Designing an antibody Fv against a DUF3783 protein

The target is a DUF3783 domain-containing protein from Lachnospiraceae.

Target sequence (residues named without a prefix): MEKKILYIHRKDVDKVNKVRGVAIIRKIRLLSAPEEEILSLPEDAELLKFIGFSPKEVGEFLTDLKKLGIRVDLKCMETEHNRDWSLLQLYKELEEEHQYMTARRQEQQNEENPS

Starting Fv (heavy chain H: and light chain L:, each numbered sequentially): VH: QVQLVQSGAEVKKPGSSVKVSCKASGGTFSNDIISWVRQAPGQGLEWMGWIIPIRGSTNYAQKFQGRVIITADESSNTAYMELNSLKSEDTAVYYCAKPKKHSASVESPDAILLLDIWGQGTMVTVSS VL: DIVLTQTPLSLPVSLGDQASISCRSSQSFENEFFPNYVHWYLQKPGQSPKLLIYKNDFRESGVPDRFSGSGSGTDFTLKISRVEAEDLGVYFCSQGGEDGTLTFGAGTKLELK

Structure prediction before any mutation:
Amino acid sequence: MEKKILYIHRKDVDKVNKVRGVAIIRKIRLLSAPEEEILSLPEDAELLKFIGFSPKEVGEFLTDLKKLGIRVDLKCMETEHNRDWSLLQLYKELEEEHQYMTARRQEQQNEENPS
Amino acid sequence: QVQLVQSGAEVKKPGSSVKVSCKASGGTFSNDIISWVRQAPGQGLEWMGWIIPIRGSTNYAQKFQGRVIITADESSNTAYMELNSLKSEDTAVYYCAKPKKHSASVESPDAILLLDIWGQGTMVTVSS
Amino acid sequence: DIVLTQTPLSLPVSLGDQASISCRSSQSFENEFFPNYVHWYLQKPGQSPKLLIYKNDFRESGVPDRFSGSGSGTDFTLKISRVEAEDLGVYFCSQGGEDGTLTFGAGTKLELK
């Protein structure tokens, strides 16, 4: 399966160029989304979607980003479950999951280290 | 709170088929993944397959490929599991199960396989 | 196909004991961004299974803090710090495959002795 990414950052053009550079070097195809879908996201929105990757291949790509000092919090692989989600729906689900997991981790740490 | 309610116990002869229903109440199947898991008496849990009702797509465990058919009717919030060519070793409690919440992140690249909500189970006895 | 090996298969305890249950996975691949995960279920007599721990060490809502999960790679552990009567039953670990399949361990029966 051909490997592709969709990378969105509404504000940081330099970060977009760096992420695209890693993809180009690895011969990964760059997808775009319709402008109206991008504009439906929050102004600070950032997300990364992998299509046609194995988990190992995602790890290799993220390692390359980490070497450039690049971190993306909202990221997913395309699945049977999420392939037909709109960009806004995908963003909201990733954001909610990130907030939920962060809150659960903090709650668990508070139980281990009560004040 | 979503609950899964399954059809009643069944007694079947070898070579016949069984179709077990699993109805959601207090919520909807929308965008869910419904798994079927069986447990023979005194034995462990055995995953049979799942369905994504809105898409109609299924995934079956290799052991049951060709004998199991999983379907769903979105309008009635009901999933079905049909097992054909029954044998005595198919005697088991059959469960439907689903997650409470979908995972979209990198950590869950396929359908959610975390089973939070379980039906009450349906005993299927296969005897001659 | 993933194979999950649970040990022990039977674990007799007295109330108040610490209990430890092991789950070993045949799936050896992981990386910094995709650690291997298992999940833990308890099935009490006559009941459906109930999720206790997900993604190795997260307690499901309403699960007492005497339950803890740990592990990485291929070796995972569920611990109960002080066994109570309601903790008796059969414990299963589970793991999902990249192909969308699900595997359960054979189970560990926690029982009084």

All structures and shifts in binding described here are computed predictions, not measurements.

1. Q: What does H:p.Ser103Tyr do to the starting design? A: The mutant is expected to be a stronger binder and becomes the parent sequence. In CDR-H3, H:Ser103 hydrogen bonds to target Glu97, whereas tyrosine rests against that residue. A broad ring probably gains more by covering surface than the small hydroxyl does by bonding.

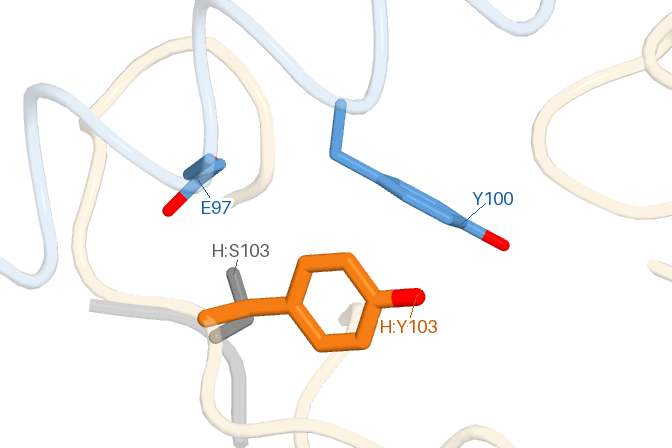
H:p.Ser103Tyr beside target Glu97 and Tyr100, with the old side chain gray, the new one orange and target residues blue. These views use one predicted model apiece and draw its polar contacts as dashes; a bond that most other predictions lack is treated as absent in the text.

2. Q: How does L:p.Glu32Leu/L:p.Arg59Glu fare? A: A much weaker binder is expected, so the parent sequence stays. L:Glu32 forms a salt bridge with target Lys66, and L:Arg59 pairs with Glu111 and Glu112. The mutant cannot be placed reliably on the target. Removing one charge and reversing another beside two acids plausibly spoils the electrostatic match.

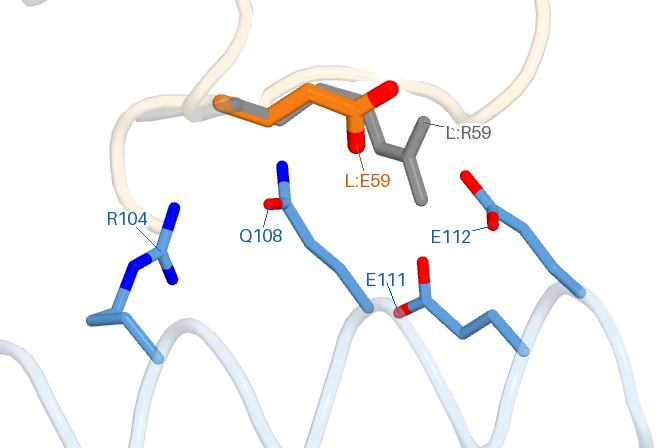
L:p.Arg59Glu with target Arg104, Gln108, Glu111 and Glu112.

3. Q: What follows from H:p.His102Tyr/H:p.Pro109Phe in CDR-H3? A: This mutant is expected to be a much stronger binder, and both changes are kept. H:Tyr102 lies against target His81 and Trp85, as histidine does, but trades a hydrogen bond to His81 for bonds to Thr79 and Asn82, perhaps through its longer reach. Neither residue at H:109 touches the target consistently, though an effect on loop shape could share the credit.

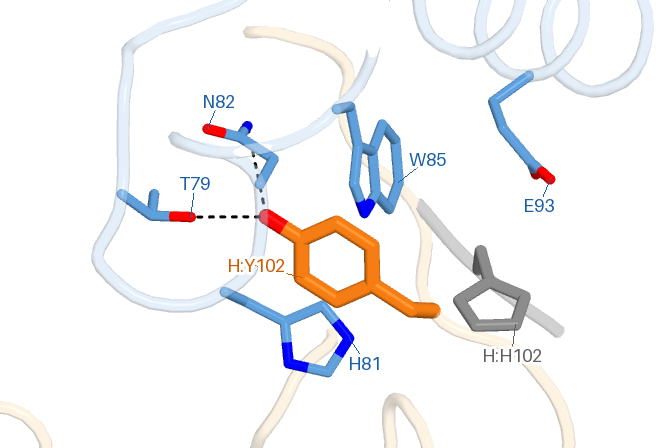
H:p.His102Tyr among target Thr79, His81, Asn82 and Trp85.

4. Q: What about H:p.Ala104Pro in the same loop? A: It is expected to give a stronger binder and is carried forward. Alanine touches target Trp85 and makes a backbone hydrogen bond to Glu97. Proline gives up that bond but fits against Trp85, Glu93 and Leu94. Its ring may both fill this space and steady the loop.

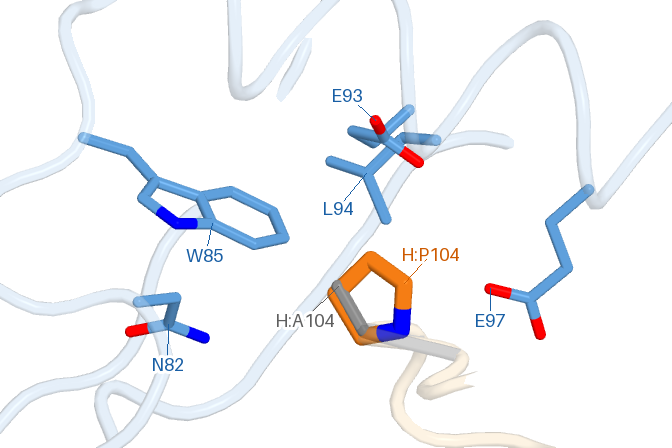
H:p.Ala104Pro near target Trp85, Glu93, Leu94 and Glu97.

5. Q: How does H:p.Val106Ala/L:p.Asp57Asn compare with the parent sequence? A: It is expected to be a far weaker binder and is dropped. Alanine preserves the backbone hydrogen bond to target Lys75 but loses valine's hydrophobic contacts with Phe50 and Val58. In CDR-L2, neutral asparagine forfeits the salt bridge to Arg105. Either loss, or both, could be responsible.

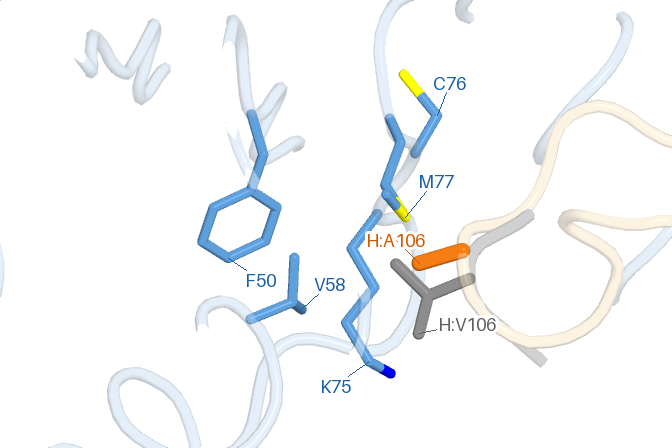
H:p.Val106Ala with target Phe50, Val58, Lys75 and Cys76.

6. Q: What is the effect of H:p.Arg55Ser/H:p.Pro104Leu? A: The prediction is a weaker binder, and neither change stays. In CDR-H2, serine hydrogen bonds to target Glu80 but cannot replace arginine's salt bridges to Glu80 and Asp84. Leucine adds contact with Cys76, while H:Lys101 loses its salt bridge to Glu93. The lost charge pairs may outweigh the gains.

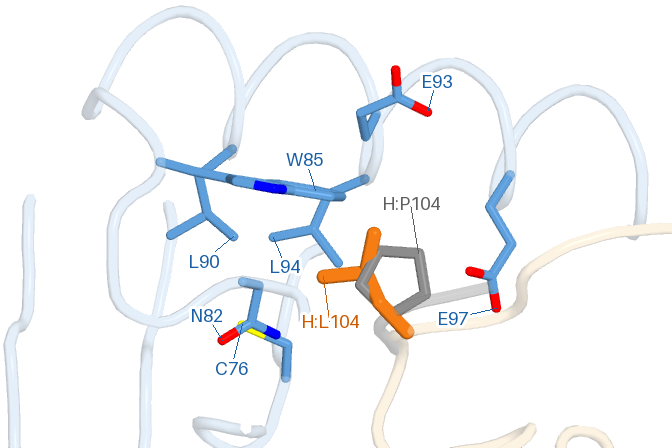
H:p.Pro104Leu beside target Cys76, Trp85, Glu93 and Leu94.

7. Q: What happens with H:p.Tyr102Phe? A: The mutant is expected to be a weaker binder, so tyrosine remains. Phenylalanine still sits against target His81 and Trp85, but the hydrogen bonds to Thr79 and Asn82 disappear. Since only the hydroxyl is removed, those bonds very likely contribute.

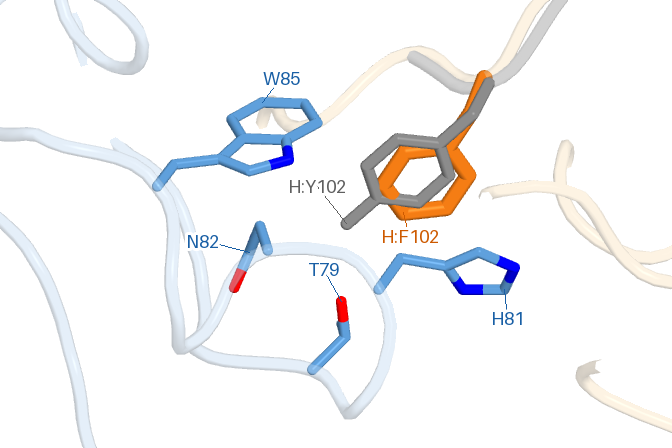
H:p.Tyr102Phe with target Thr79, His81, Asn82 and Trp85.

8. Q: And H:p.Tyr102Phe/H:p.Val106Ala together? A: A much weaker binder is expected, and the pair is discarded. The modelled complex is too uncertain to assign new contacts. The drop exceeds that for H:p.Tyr102Phe alone, suggesting that valine's fit against target Phe50 and Val58 matters too.

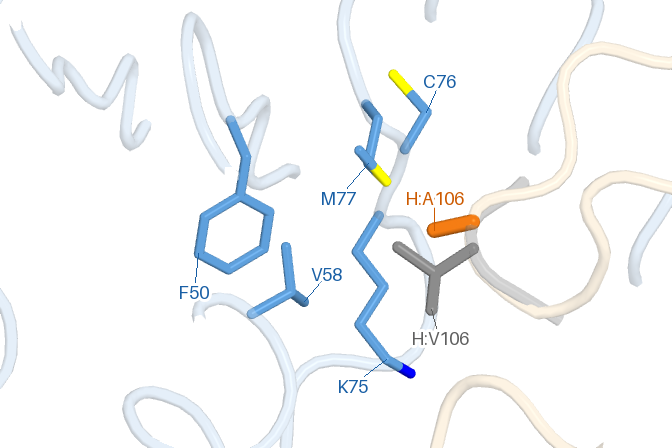
H:p.Val106Ala near target Phe50, Val58, Cys76 and Met77.

9. Q: Where does H:p.Arg55Leu/L:p.Phe34Ile lead? A: It is expected to yield a weaker binder, leaving the parent sequence in place. Leucine still touches target Glu80 but has no charge to pair with it or Asp84. In CDR-L1, isoleucine retains phenylalanine's contacts with Pro55 and Val58 but misses Met77. The effects of lost charge and shorter reach cannot be separated here.

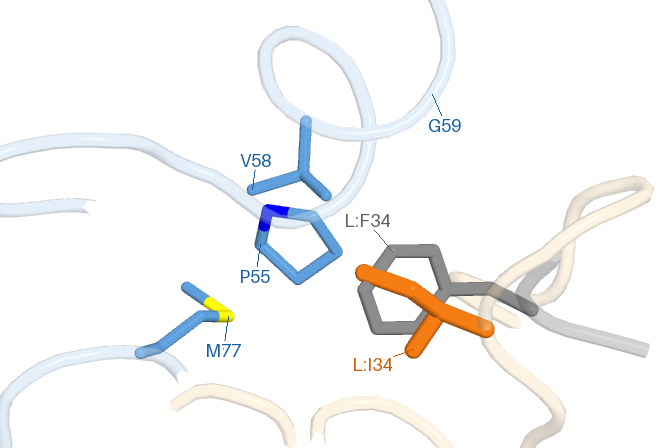
L:p.Phe34Ile beside target Pro55, Val58, Gly59 and Met77.

10. Q: What does H:p.Pro104Leu do alone? A: This mutant is expected to be a weaker binder, and proline stays. Leucine gains contact with target Cys76 and a backbone hydrogen bond to Glu97. However, H:Lys101 loses its salt bridge to Glu93, H:Tyr102 its bond to Asn82, and H:Tyr103 its contact with Met101. A bulkier, more flexible residue seems to unsettle its neighbours.

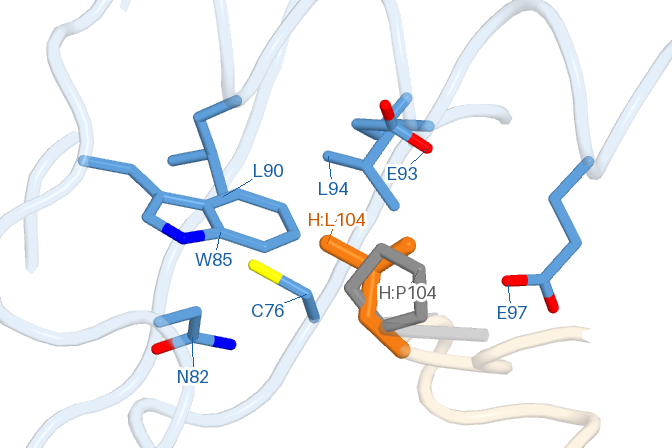
H:p.Pro104Leu with target Cys76, Asn82, Glu93 and Glu97.

11. Q: How does H:p.Ile52Leu/L:p.Phe29Tyr turn out? A: A stronger binder is expected, and it becomes the parent sequence. Both positions keep their target partners: Glu80 and His81 for H:52, Lys56 for L:29. Elsewhere, H:Asn31 now meets His81 and H:Ser57 hydrogen bonds to Glu80. A subtle repositioning may help, but the changed residues' own contacts do not explain the gain.

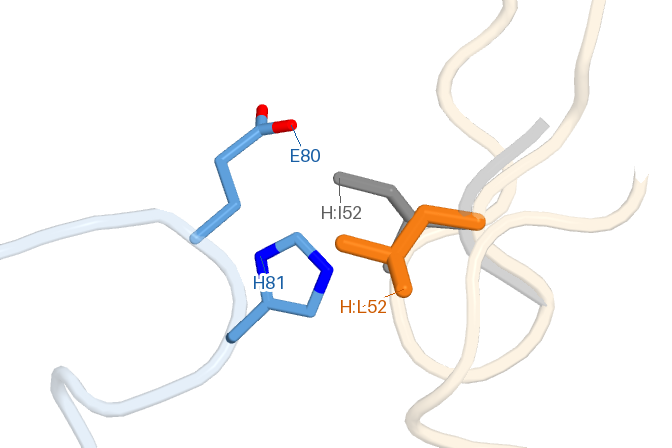
H:p.Ile52Leu next to target Glu80 and His81.

12. Q: What comes of H:p.Arg55Tyr/L:p.Phe33Ala? A: It is expected to be a far weaker binder and is set aside. Tyrosine replaces the salt bridge to target Asp84 with a hydrogen bond and loses the bond to Glu80's backbone. Where L:Phe33 covers Gly59 and Leu62, alanine only grazes Val58 and Leu62. Both polar and hydrophobic losses probably count.

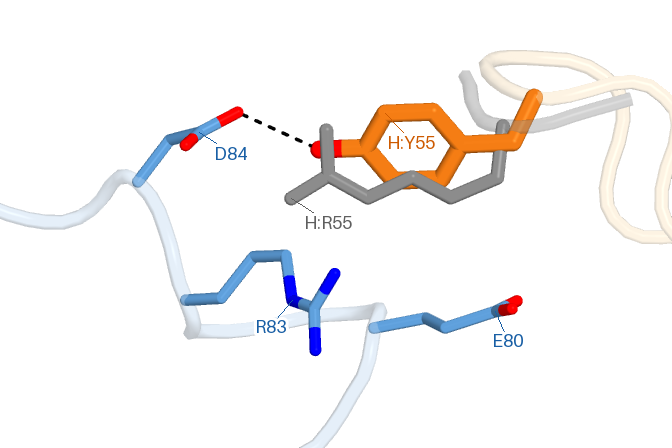
H:p.Arg55Tyr with target Glu80, Arg83 and Asp84.

13. Q: What about the framework change L:p.Tyr54Val? A: The mutant is expected to be a comparable binder and is not adopted. Tyrosine only brushes target Tyr100 and Met101, and valine makes no lasting contact. This peripheral position appears to contribute little.

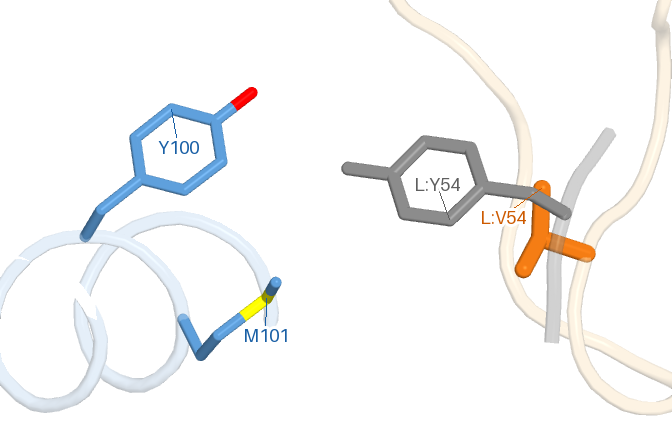
L:p.Tyr54Val near target Tyr100 and Met101.

14. Q: How does H:p.Pro104Leu behave in the current parent sequence? A: Again a weaker binder is expected, so proline is retained. Leucine reaches target Cys76 and bonds to Glu97 through its backbone, but the H:Lys101 salt bridge to Glu93 and the H:Tyr103 contact with Met101 vanish once more. Extra contacts at one position apparently come at the loop's expense.

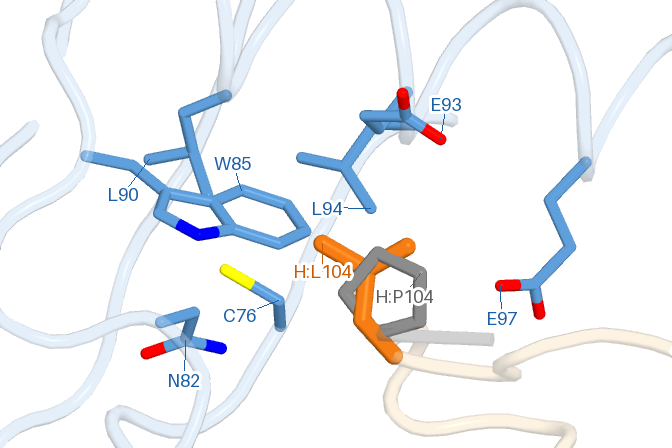
H:p.Pro104Leu among target Cys76, Trp85, Glu93 and Glu97.

15. Q: What does H:p.Leu52Pro do in CDR-H2? A: It is expected to make a much weaker binder and is rejected. Leucine lies against target Glu80 and His81, which proline scarcely reaches. Proline's restricted backbone may also distort this loop.

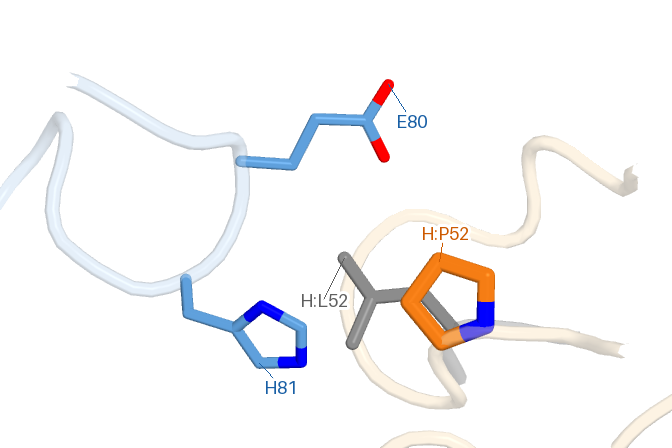
H:p.Leu52Pro beside target Glu80 and His81.

16. Q: How does H:p.Asp110Pro/H:p.Leu114Ile in CDR-H3 fare? A: The mutant is expected to be a stronger binder, and both changes enter the parent sequence. Neither position contacts the target consistently, before or after. Yet H:Val106 gains contact with target Phe50, and H:Phe109 with Thr79, hinting that one or both changes act through loop shape.

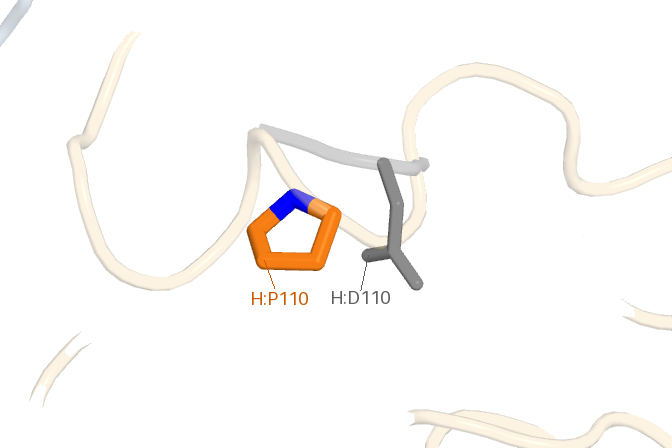
H:p.Asp110Pro, with no target residue near enough to draw.

17. Q: What results from H:p.Ser108Lys/H:p.Phe109Gly? A: A far weaker binder is expected, so the parent sequence stands. Lysine touches target Glu97 without serine's hydrogen bond, and forms no salt bridge despite its charge. Glycine abandons phenylalanine's contacts with Pro55, Met77 and Thr79. H:Tyr103, H:Val106 and H:Ile112 also lose contacts, possibly because CDR-H3 loosens.

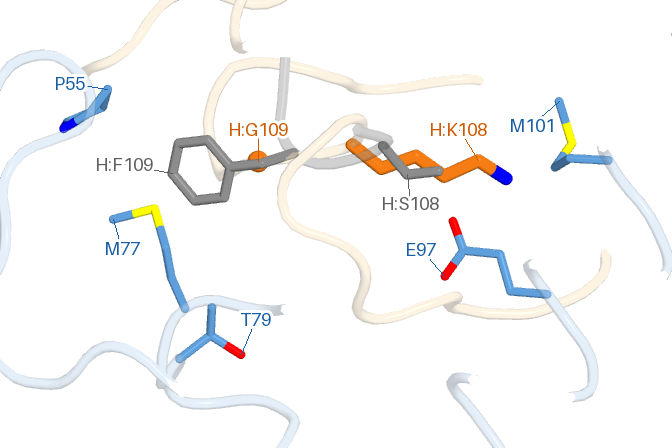
H:p.Ser108Lys/H:p.Phe109Gly with target Pro55, Met77, Thr79 and Glu97.

The best design overall is mutant 16, expected to be a much stronger binder than the start, with a confidently predicted interface. It carries H:p.Ile52Leu/H:p.His102Tyr/H:p.Ser103Tyr/H:p.Ala104Pro/H:p.Pro109Phe/H:p.Asp110Pro/H:p.Leu114Ile/L:p.Phe29Tyr.

Final sequence: VH: QVQLVQSGAEVKKPGSSVKVSCKASGGTFSNDIISWVRQAPGQGLEWMGWILPIRGSTNYAQKFQGRVIITADESSNTAYMELNSLKSEDTAVYYCAKPKKYYPSVESFPAILILDIWGQGTMVTVSS VL: DIVLTQTPLSLPVSLGDQASISCRSSQSYENEFFPNYVHWYLQKPGQSPKLLIYKNDFRESGVPDRFSGSGSGTDFTLKISRVEAEDLGVYFCSQGGEDGTLTFGAGTKLELK

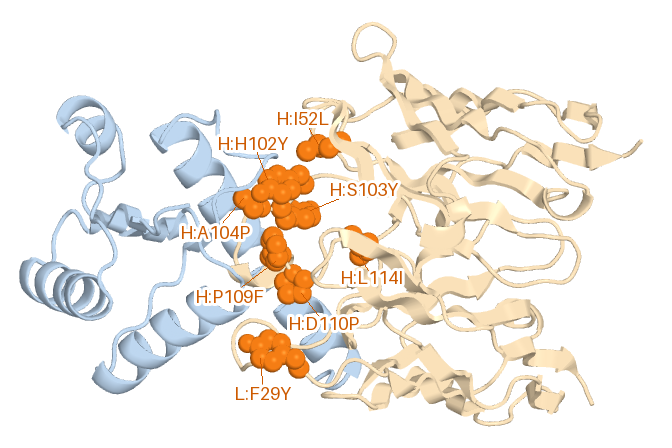
The final complex, with the target pale blue, the binder pale orange and side chains that differ from the start as orange spheres.

For this target, the predictions favor an interface centred on a well-shaped CDR-H3. Tyrosine suits H:102, with its ring against target His81 and Trp85 and its hydroxyl bonded to Thr79 and Asn82. Another tyrosine at H:103 covers Glu97, Tyr100 and Met101 along a helix, and proline at H:104 is preferred to alanine or leucine. Evidence from paired changes also supports hydrophobic side chains at H:106, where valine reaches Phe50 and Val58, and at H:109, where phenylalanine meets Pro55 and Met77.

Around that loop, the predictions favor an aliphatic side chain such as leucine at H:52. Less certainly, since these positions change only in pairs, they favor aromatic rings at L:33 and L:34 against the target helix bearing Val58 and Leu62, along with complementary charges: H:Arg55 for Asp84, L:Glu32 for Lys66, L:Asp57 for Arg105, and L:Arg59 for Glu111 and Glu112. They argue against removing or reversing those charges, shrinking the hydrophobic side chains, putting proline at H:52, or adding bulk at H:104 that costs its neighbours their contacts.